# Designing a minibinder against a YdeI/OmpD-associated protein

This site posed a mixed chemical problem: aromatic and aliphatic side chains lay among charged residues and exposed backbone, so a binder had to cover the nonpolar surfaces without stranding polar groups. The target was a bacteriocin-protection protein of the YdeI/OmpD-associated family, possibly a single domain of it. All structures and binding outcomes here are computational predictions, not measured results.

Target sequence: MTSEKPISFKNRDEWRNWLESNHNTSLEAWLLFHKKHVSTRALEYSDAVEEGIRFGWIDGKLKRIDDRTHKIRFTPRKPNSLWSEYNRDRAEKLLREGKMTERGLAAVNAAKKNGRWAEAYSMRKPLSIPPDLISALRHNGKAWDNFRQLSKSKKYAFIFWVESAKRDETRRKRIREVASQTSKGEAHEQ

Starting 63-residue minibinder: MDDDDIKDLIKILQIFIDILKKNGGKSEKDQGIIAQLQEIVQAAKDNPDPILVIDKVEQVLFD

Here is the predicted structure of the unmutated complex.
Amino acid sequence: MTSEKPISFKNRDEWRNWLESNHNTSLEAWLLFHKKHVSTRALEYSDAVEEGIRFGWIDGKLKRIDDRTHKIRFTPRKPNSLWSEYNRDRAEKLLREGKMTERGLAAVNAAKKNGRWAEAYSMRKPLSIPPDLISALRHNGKAWDNFRQLSKSKKYAFIFWVESAKRDETRRKRIREVASQTSKGEAHEQ
Amino acid sequence: MDDDDIKDLIKILQIFIDILKKNGGKSEKDQGIIAQLQEIVQAAKDNPDPILVIDKVEQVLFD
């Protein structure tokens, strides 16, 4: 579709019915979401994701339309896609309830086979400063003292930046940069 | 999650975007990440939904 025109589903059942009919043949669906106050029976994002998981689909790109609406792309889950802890927890619930379709079960089994299930990621973990970052900060007394005095939000942002590095070389560069910025008193704003 | 939690999350995301811009953000991949995070921040300001925001940010960072 050239326009990526969003589909407005009245409720969870309409989205489920669409998935039942289309999940094996369609390449994507863009779902329209309004502000939460619009309707007590409107399709909620979390429910849309759960139905997607049942059928082996995953949410992806979010694009803002205006101050009241946005659209989110749903696609079949690729075999190598990452799993969040939140989606893993949702899938475990669906498994216990016997609600998985064949395609949904295949997606879970693929993730278990390739390690994605065991590696499920989360940003919701308590703040934890990784030991290599602590070590680098402590090699400069100013850096460690300054880092400890940063706001919770600033600490989280630096930690997430370090932890999001996929290669060890990139991680080490980011750790050095955090230590450099905090030793100079130049947190994130410089 | 309450209103204060979503405000804190937005603040963390804006700081993280600033870190990316300052310390890189020149590659096509980095610019794509920044653009997606900015879309998420604006959507969160317009319609606070902490579940949606956390899920989308996790996808951008870990996919």

The binder's first helix lay along target S153 to W161, its second helix and the following loop passed target R64 and K35, and its third helix ran from target Y45 toward M123. A script chose the replacements. Each candidate was built from and compared with the reference, the best design up to that point.

1. K56→E + L61→F. In the binder's third helix, K56 formed a salt bridge with target D59, hydrogen-bonded to the G60 backbone and leaned against L62. Binder L61 only grazed target S164. The candidate was inferior by the score, and the reference stood. The model could not place it reliably, leaving no new contacts to read. Putting a carboxylate beside target D59 plausibly turned attraction into repulsion, although the phenylalanine may have contributed.

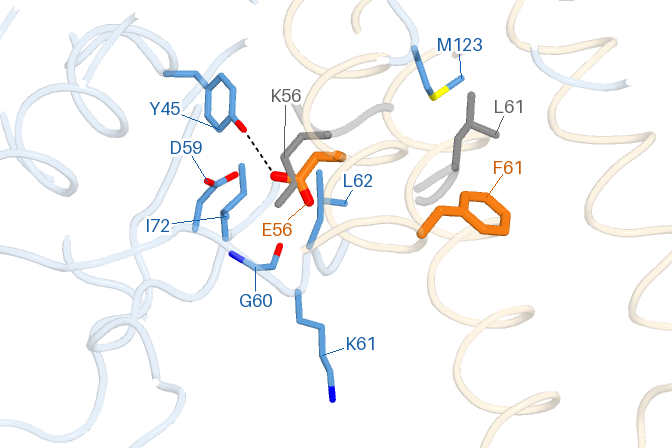
The K56→E + L61→F candidate near target D59, G60 and L62, with old side chains in gray, new ones in orange and target residues in blue. Each close-up shows one of several predicted models, with close polar atoms joined by dashes; the text counts only contacts that most of the models share.

2. I15→F. This first-helix isoleucine rested against target S153, K154 and A157. Predicted affinity was about the same, and the replacement was not kept. The ring touched S153 and K154 but not A157, and binder D49 lost contact with target K36. The extra bulk apparently found no additional surface to cover.

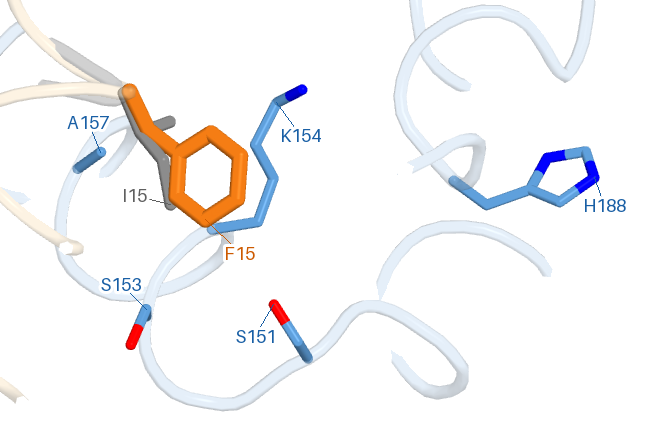
I15→F beside target S153, K154 and A157.

3. I19→L. One helical turn along, binder I19 met target A157, F158 and W161. The score was essentially unchanged, so isoleucine stayed. Leucine kept both aromatic partners but gave up A157. Elsewhere, binder D49 left target K36 and binder D55 lost its salt bridge to target R90. Either isomer seemed able to cover the aromatic surface.

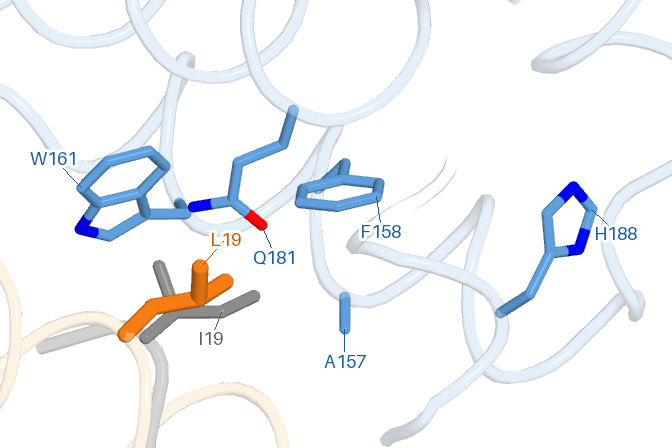
I19→L with target A157, F158 and W161.

4. E39→R. From the binder's second helix, E39 hydrogen-bonded to the backbone of target R64. Predicted affinity was lower, and the candidate was dropped. No dependable bound arrangement emerged. A long, positive side chain may have been unwelcome so close to target K63 and R64.

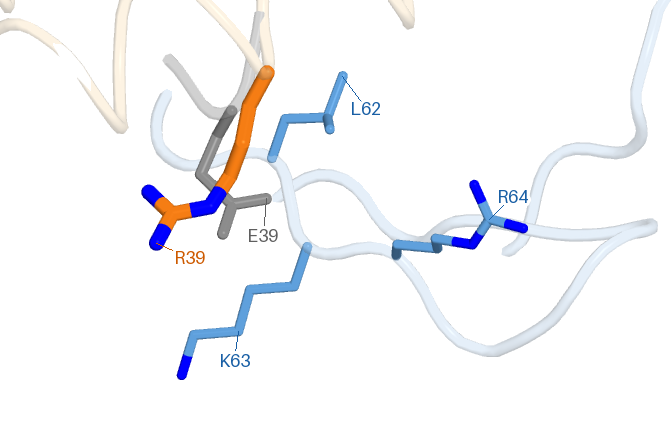
E39→R near target L62, K63 and R64.

5. F16→L. Binder F16, in the first helix, lay against target W161. The replacement brought a large predicted gain and entered the reference. Leucine still touched W161, while contacts shifted along the third helix: binder I51 reached target S46, binder F62 reached target M123 and E163, and binder E58 left target S122. The smaller side chain perhaps let the whole bundle settle better, since the local contact alone did not explain the gain.

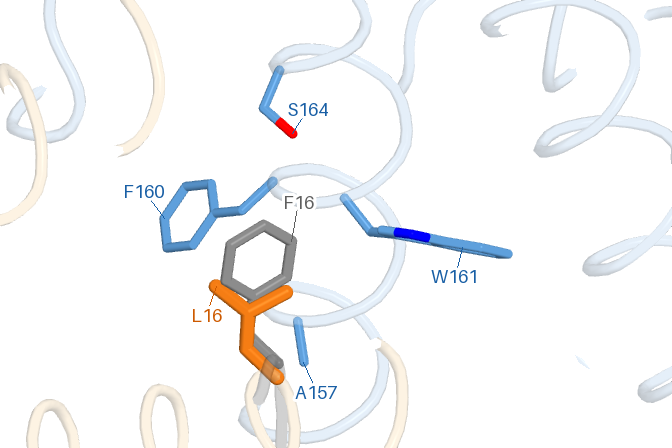
F16→L among target A157, F160, W161 and S164.

6. N47→D. This binder loop residue sat against target K35 and K36. Predicted affinity hardly moved, and the reference was retained. Aspartate kept both contacts and added a hydrogen bond to the K36 backbone, but formed no salt bridge. Near exposed lysines, a new polar interaction may only repay the cost of displacing water.

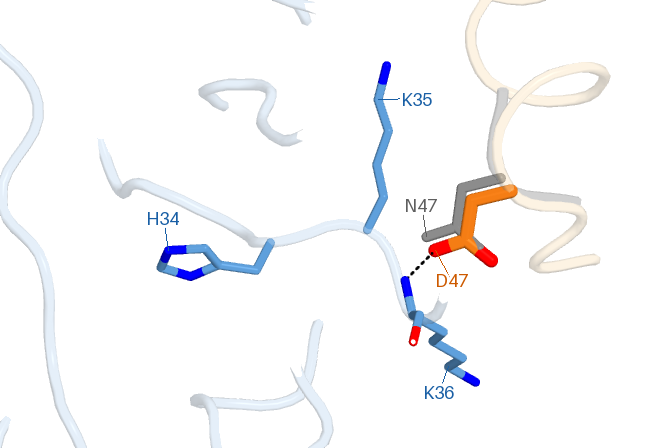
N47→D beside target H34, K35 and K36.

7. I54→E + Q59→R. In the binder's third helix, I54 touched target R124, and Q59 hydrogen-bonded to both the side chain and backbone of target D59. Predicted affinity was far lower, and neither replacement was kept. Binder E54 gained a salt bridge to target R124 and hydrogen bonds along Y121 to M123, whereas binder R59 merely rested on target G60, without the bonds to D59. Binder I12, L52 and D55 also lost their respective contact with target F160, contact with I72 and hydrogen bond to Y45. The new polar bonds apparently could not offset these losses, though the blame could not be assigned to one replacement.

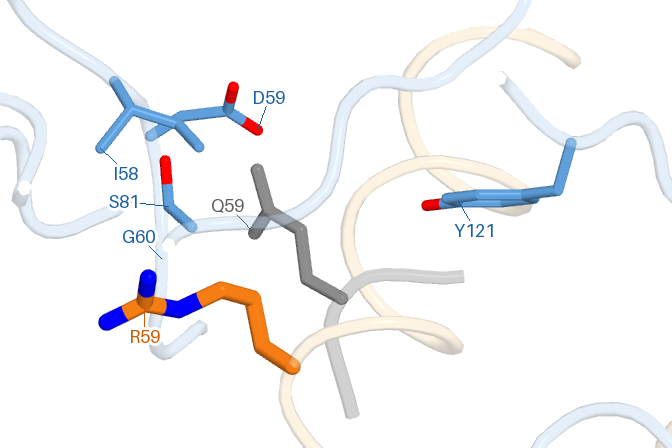
Q59→R near target D59, G60 and Y121.

8. L20→F. Binder L20 was another first-helix neighbour of target W161. Phenylalanine was expected to enhance affinity and was carried forward. It also lay against W161, and binder L16 now reached target A157. A broader ring probably covered the tryptophan better. Positions 16 and 20 thus favored opposite swaps against the same target residue, suggesting that the placement of bulk mattered.

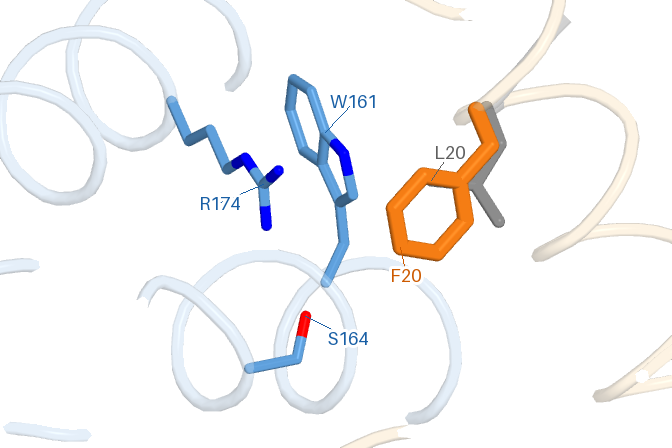
L20→F with target W161, S164 and R174.

9. P48→A + D55→Q. Binder P48, in the loop, had no consistent target partner. Binder D55, in the third helix, touched and hydrogen-bonded to target Y45 and formed a salt bridge with R124. Predicted affinity was higher, and this candidate became the reference. Binder Q55 lay against target Y45 and Y86 and hydrogen-bonded to S84 and N87, while binder A48 just brushed target K35, K36 and H70. Binder D46 gained a salt bridge to target K35, and binder N47 a backbone-to-backbone hydrogen bond with target K36, although several nearby contacts lapsed. A longer, neutral amide may have suited the tyrosine-lined site, and removing proline may have relaxed the loop; the two effects were not separated.

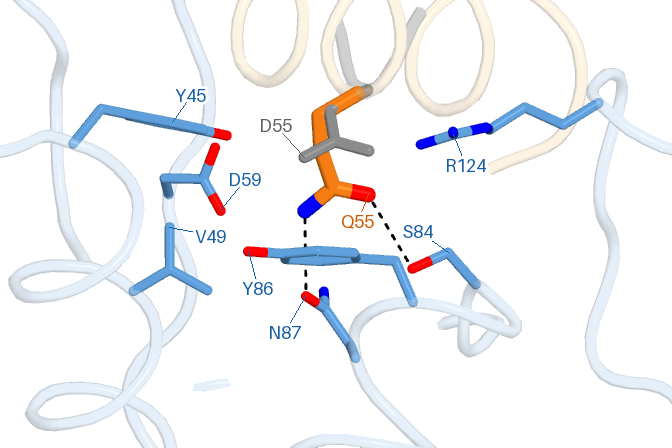
D55→Q among target Y45, S84, Y86, N87 and R124.

10. I15→F + E39→W. Binder I15 now touched target Q190 as well as S153, K154 and A157, and binder E39 still bonded to the target R64 backbone. The result was a predicted loss, leaving the reference in place. Binder F15 kept only target S153 and K154, and binder W39 spread over target L62, K63 and R64 without the hydrogen bond. Because I15→F alone had been neutral on an earlier reference, the bulky tryptophan was the likelier cause.

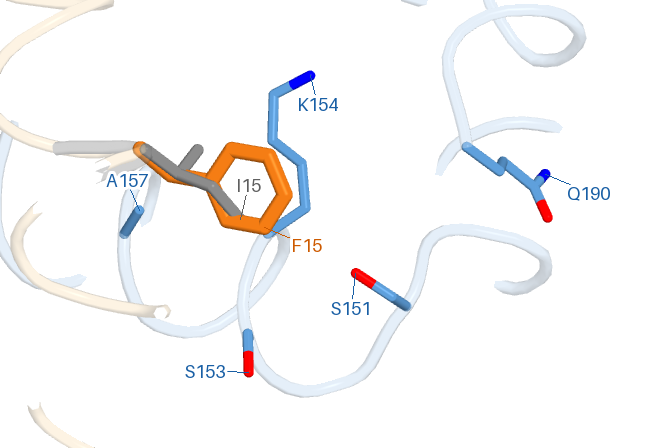
I15→F near target S153, K154, A157 and Q190.

11. N23→R + L61→T. Binder N23, at the end of the first helix, touched target W161 and E177 and hydrogen-bonded to Q181. Binder L61 by now rested against target F160 and S164. The pair was far inferior by the score and was discarded. Arginine kept W161 and E177 but lost the Q181 bond and made no salt bridge. Threonine only grazed target K166, and binder D63 lost its hydrogen bond to the target L82 backbone. Both the lost nonpolar cover and the lost bonds could have contributed.

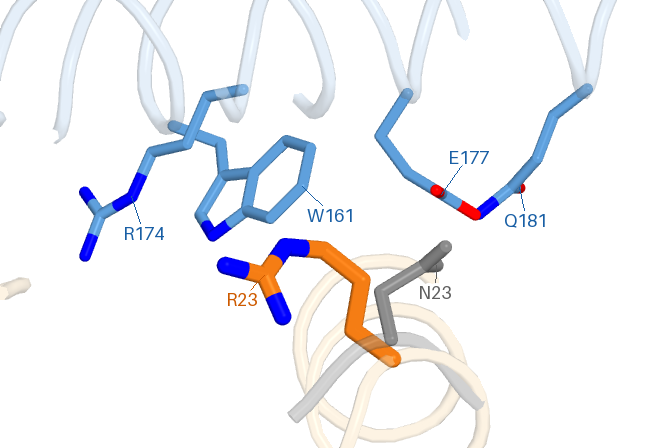
N23→R with target W161, R174, E177 and Q181.

12. F20→L + L61→P. Binder F20 covered target W161, and binder L61 met target F160 and S164. These replacements were expected to reduce affinity sharply and were not adopted. Leucine scarcely reached W161, and proline only brushed target L82. Binder E58 gained contacts with target S84 and S122, but binder I12, E39 and K56 lost their links to target F160, R64 and L62, respectively. Reversing the gain of candidate 8 probably cost something, and proline, which lacks a backbone NH, may also have distorted the third helix.

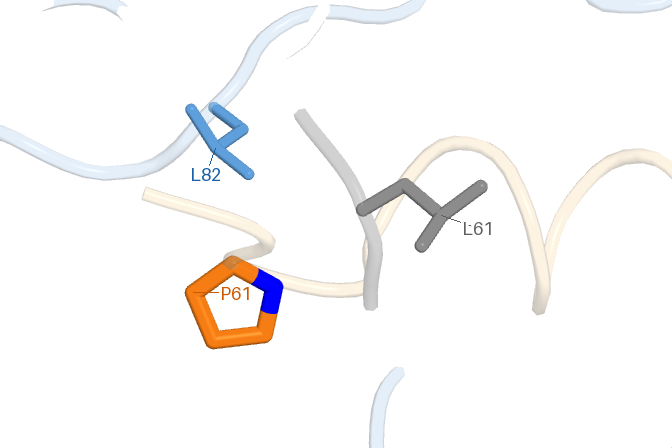
L61→P near target L82, with the old binder laid onto the new pose.

13. I12→L + E39→Y. In the binder's first helix, I12 nestled against target S153, Y156, A157 and F160, while in the second, E39 bonded to the target R64 backbone. Predicted affinity was lower, so the reference stayed. Leucine lost A157. Tyrosine touched target L62, R64 and H70 and hydrogen-bonded to H70. Binder D30 gained a salt bridge to target R174, but binder D46 lost its bridge to target R64 and binder L52 left target L62. A large residue at position 39 may have displaced its neighbours, though the effect of I12→L was not isolated.

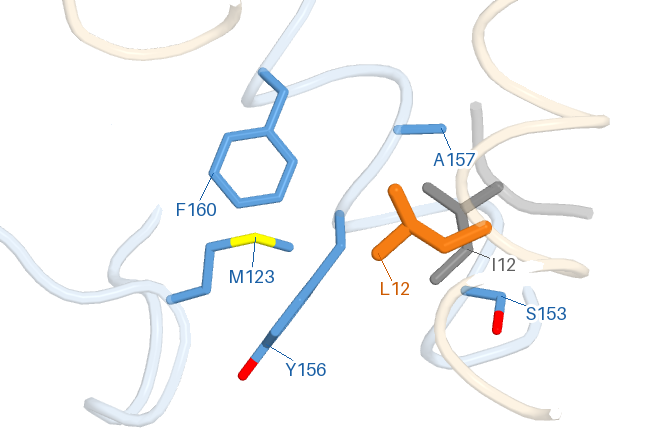
I12→L among target S153, Y156, A157 and F160.

14. E39→D + L52→M. Binder E39 held its hydrogen bond to the target R64 backbone, and binder L52, in the third helix, sat among target Y45, L62, H70 and I72. The candidate scored about level with the reference and did not replace it. Methionine kept all of leucine's partners, while aspartate lost the bond and only grazed target L62. Unless the replacements offset each other, that bond was dispensable, and the earlier losses involving position 39 more likely reflected size or charge.

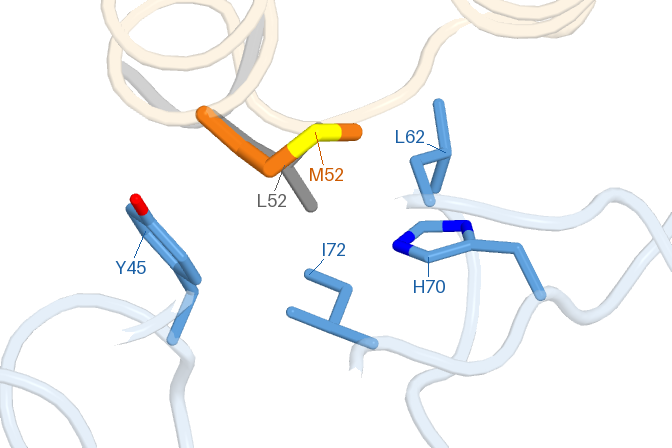
L52→M among target Y45, L62, H70 and I72.

15. A43→V. This second-helix alanine made only slight contact with target L62. There was no clear predicted gain or loss, and alanine remained. Valine reached target L62, R64 and H70, and binder D46 gained contact with target D67. However, that aspartate lost its salt bridge to target K35, and binder P50 left target K36. The added packing seemed to trade against the loop's grip.

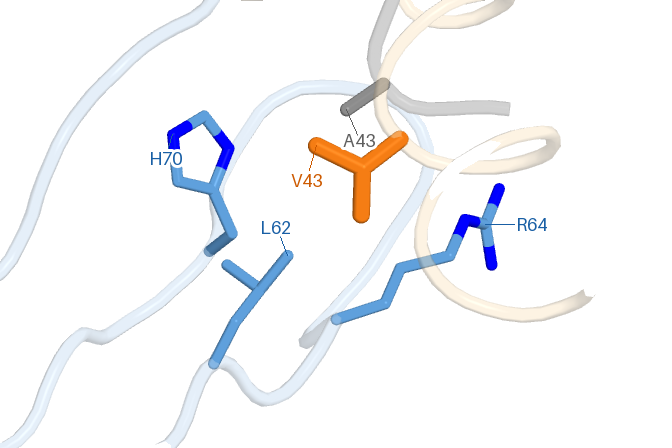
A43→V beside target L62, R64 and H70.

The best design overall was candidate 9, carrying F16→L + L20→F + P48→A + D55→Q. Its predicted affinity was far higher than that of the starting design, and its interface was modelled with confidence.

Final sequence: MDDDDIKDLIKILQILIDIFKKNGGKSEKDQGIIAQLQEIVQAAKDNADPILVIQKVEQVLFD

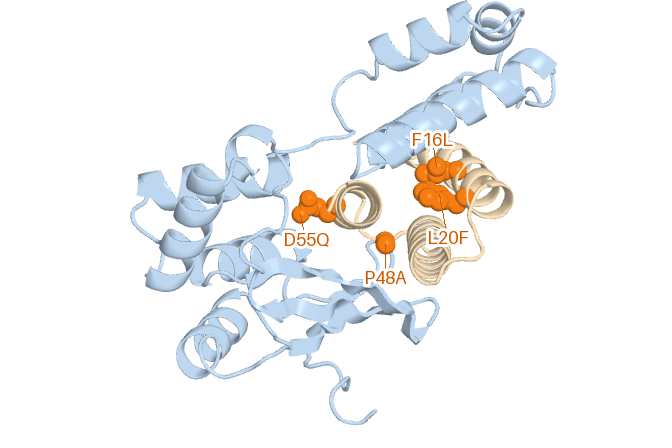
The whole final complex, with the target in pale blue, the binder in pale orange and the side chains that differ from the start as orange spheres.

Against the target helix running through S153 to W161, the predictions favored a well-fitted nonpolar face. Binder I12, I15 and I19 supplied aliphatic packing, with leucine preferred at 16 and phenylalanine at 20 beside target W161. Phenylalanine at 15 and leucine at 19 were tolerated without benefit. Binder L61 and F62 extended the cover toward target F160 and M123.

On the other side, the predictions favored leucine or methionine at binder position 52, among target Y45, L62, H70 and I72, and glutamine at 55 together with alanine at 48. The best design also retained binder K56 and Q59 facing target D59, binder D46 between target K35 and R64, binder N23 by target Q181 and an acidic residue at binder position 39.

The clearest thing to avoid was arginine at binder position 39. The predictions also disfavored aromatics there, glutamate at 54 or 56, arginine at 23 or 59, and phenylalanine, threonine or proline at 61, but these were tested only in pairs, so none was individually shown to cause a predicted loss.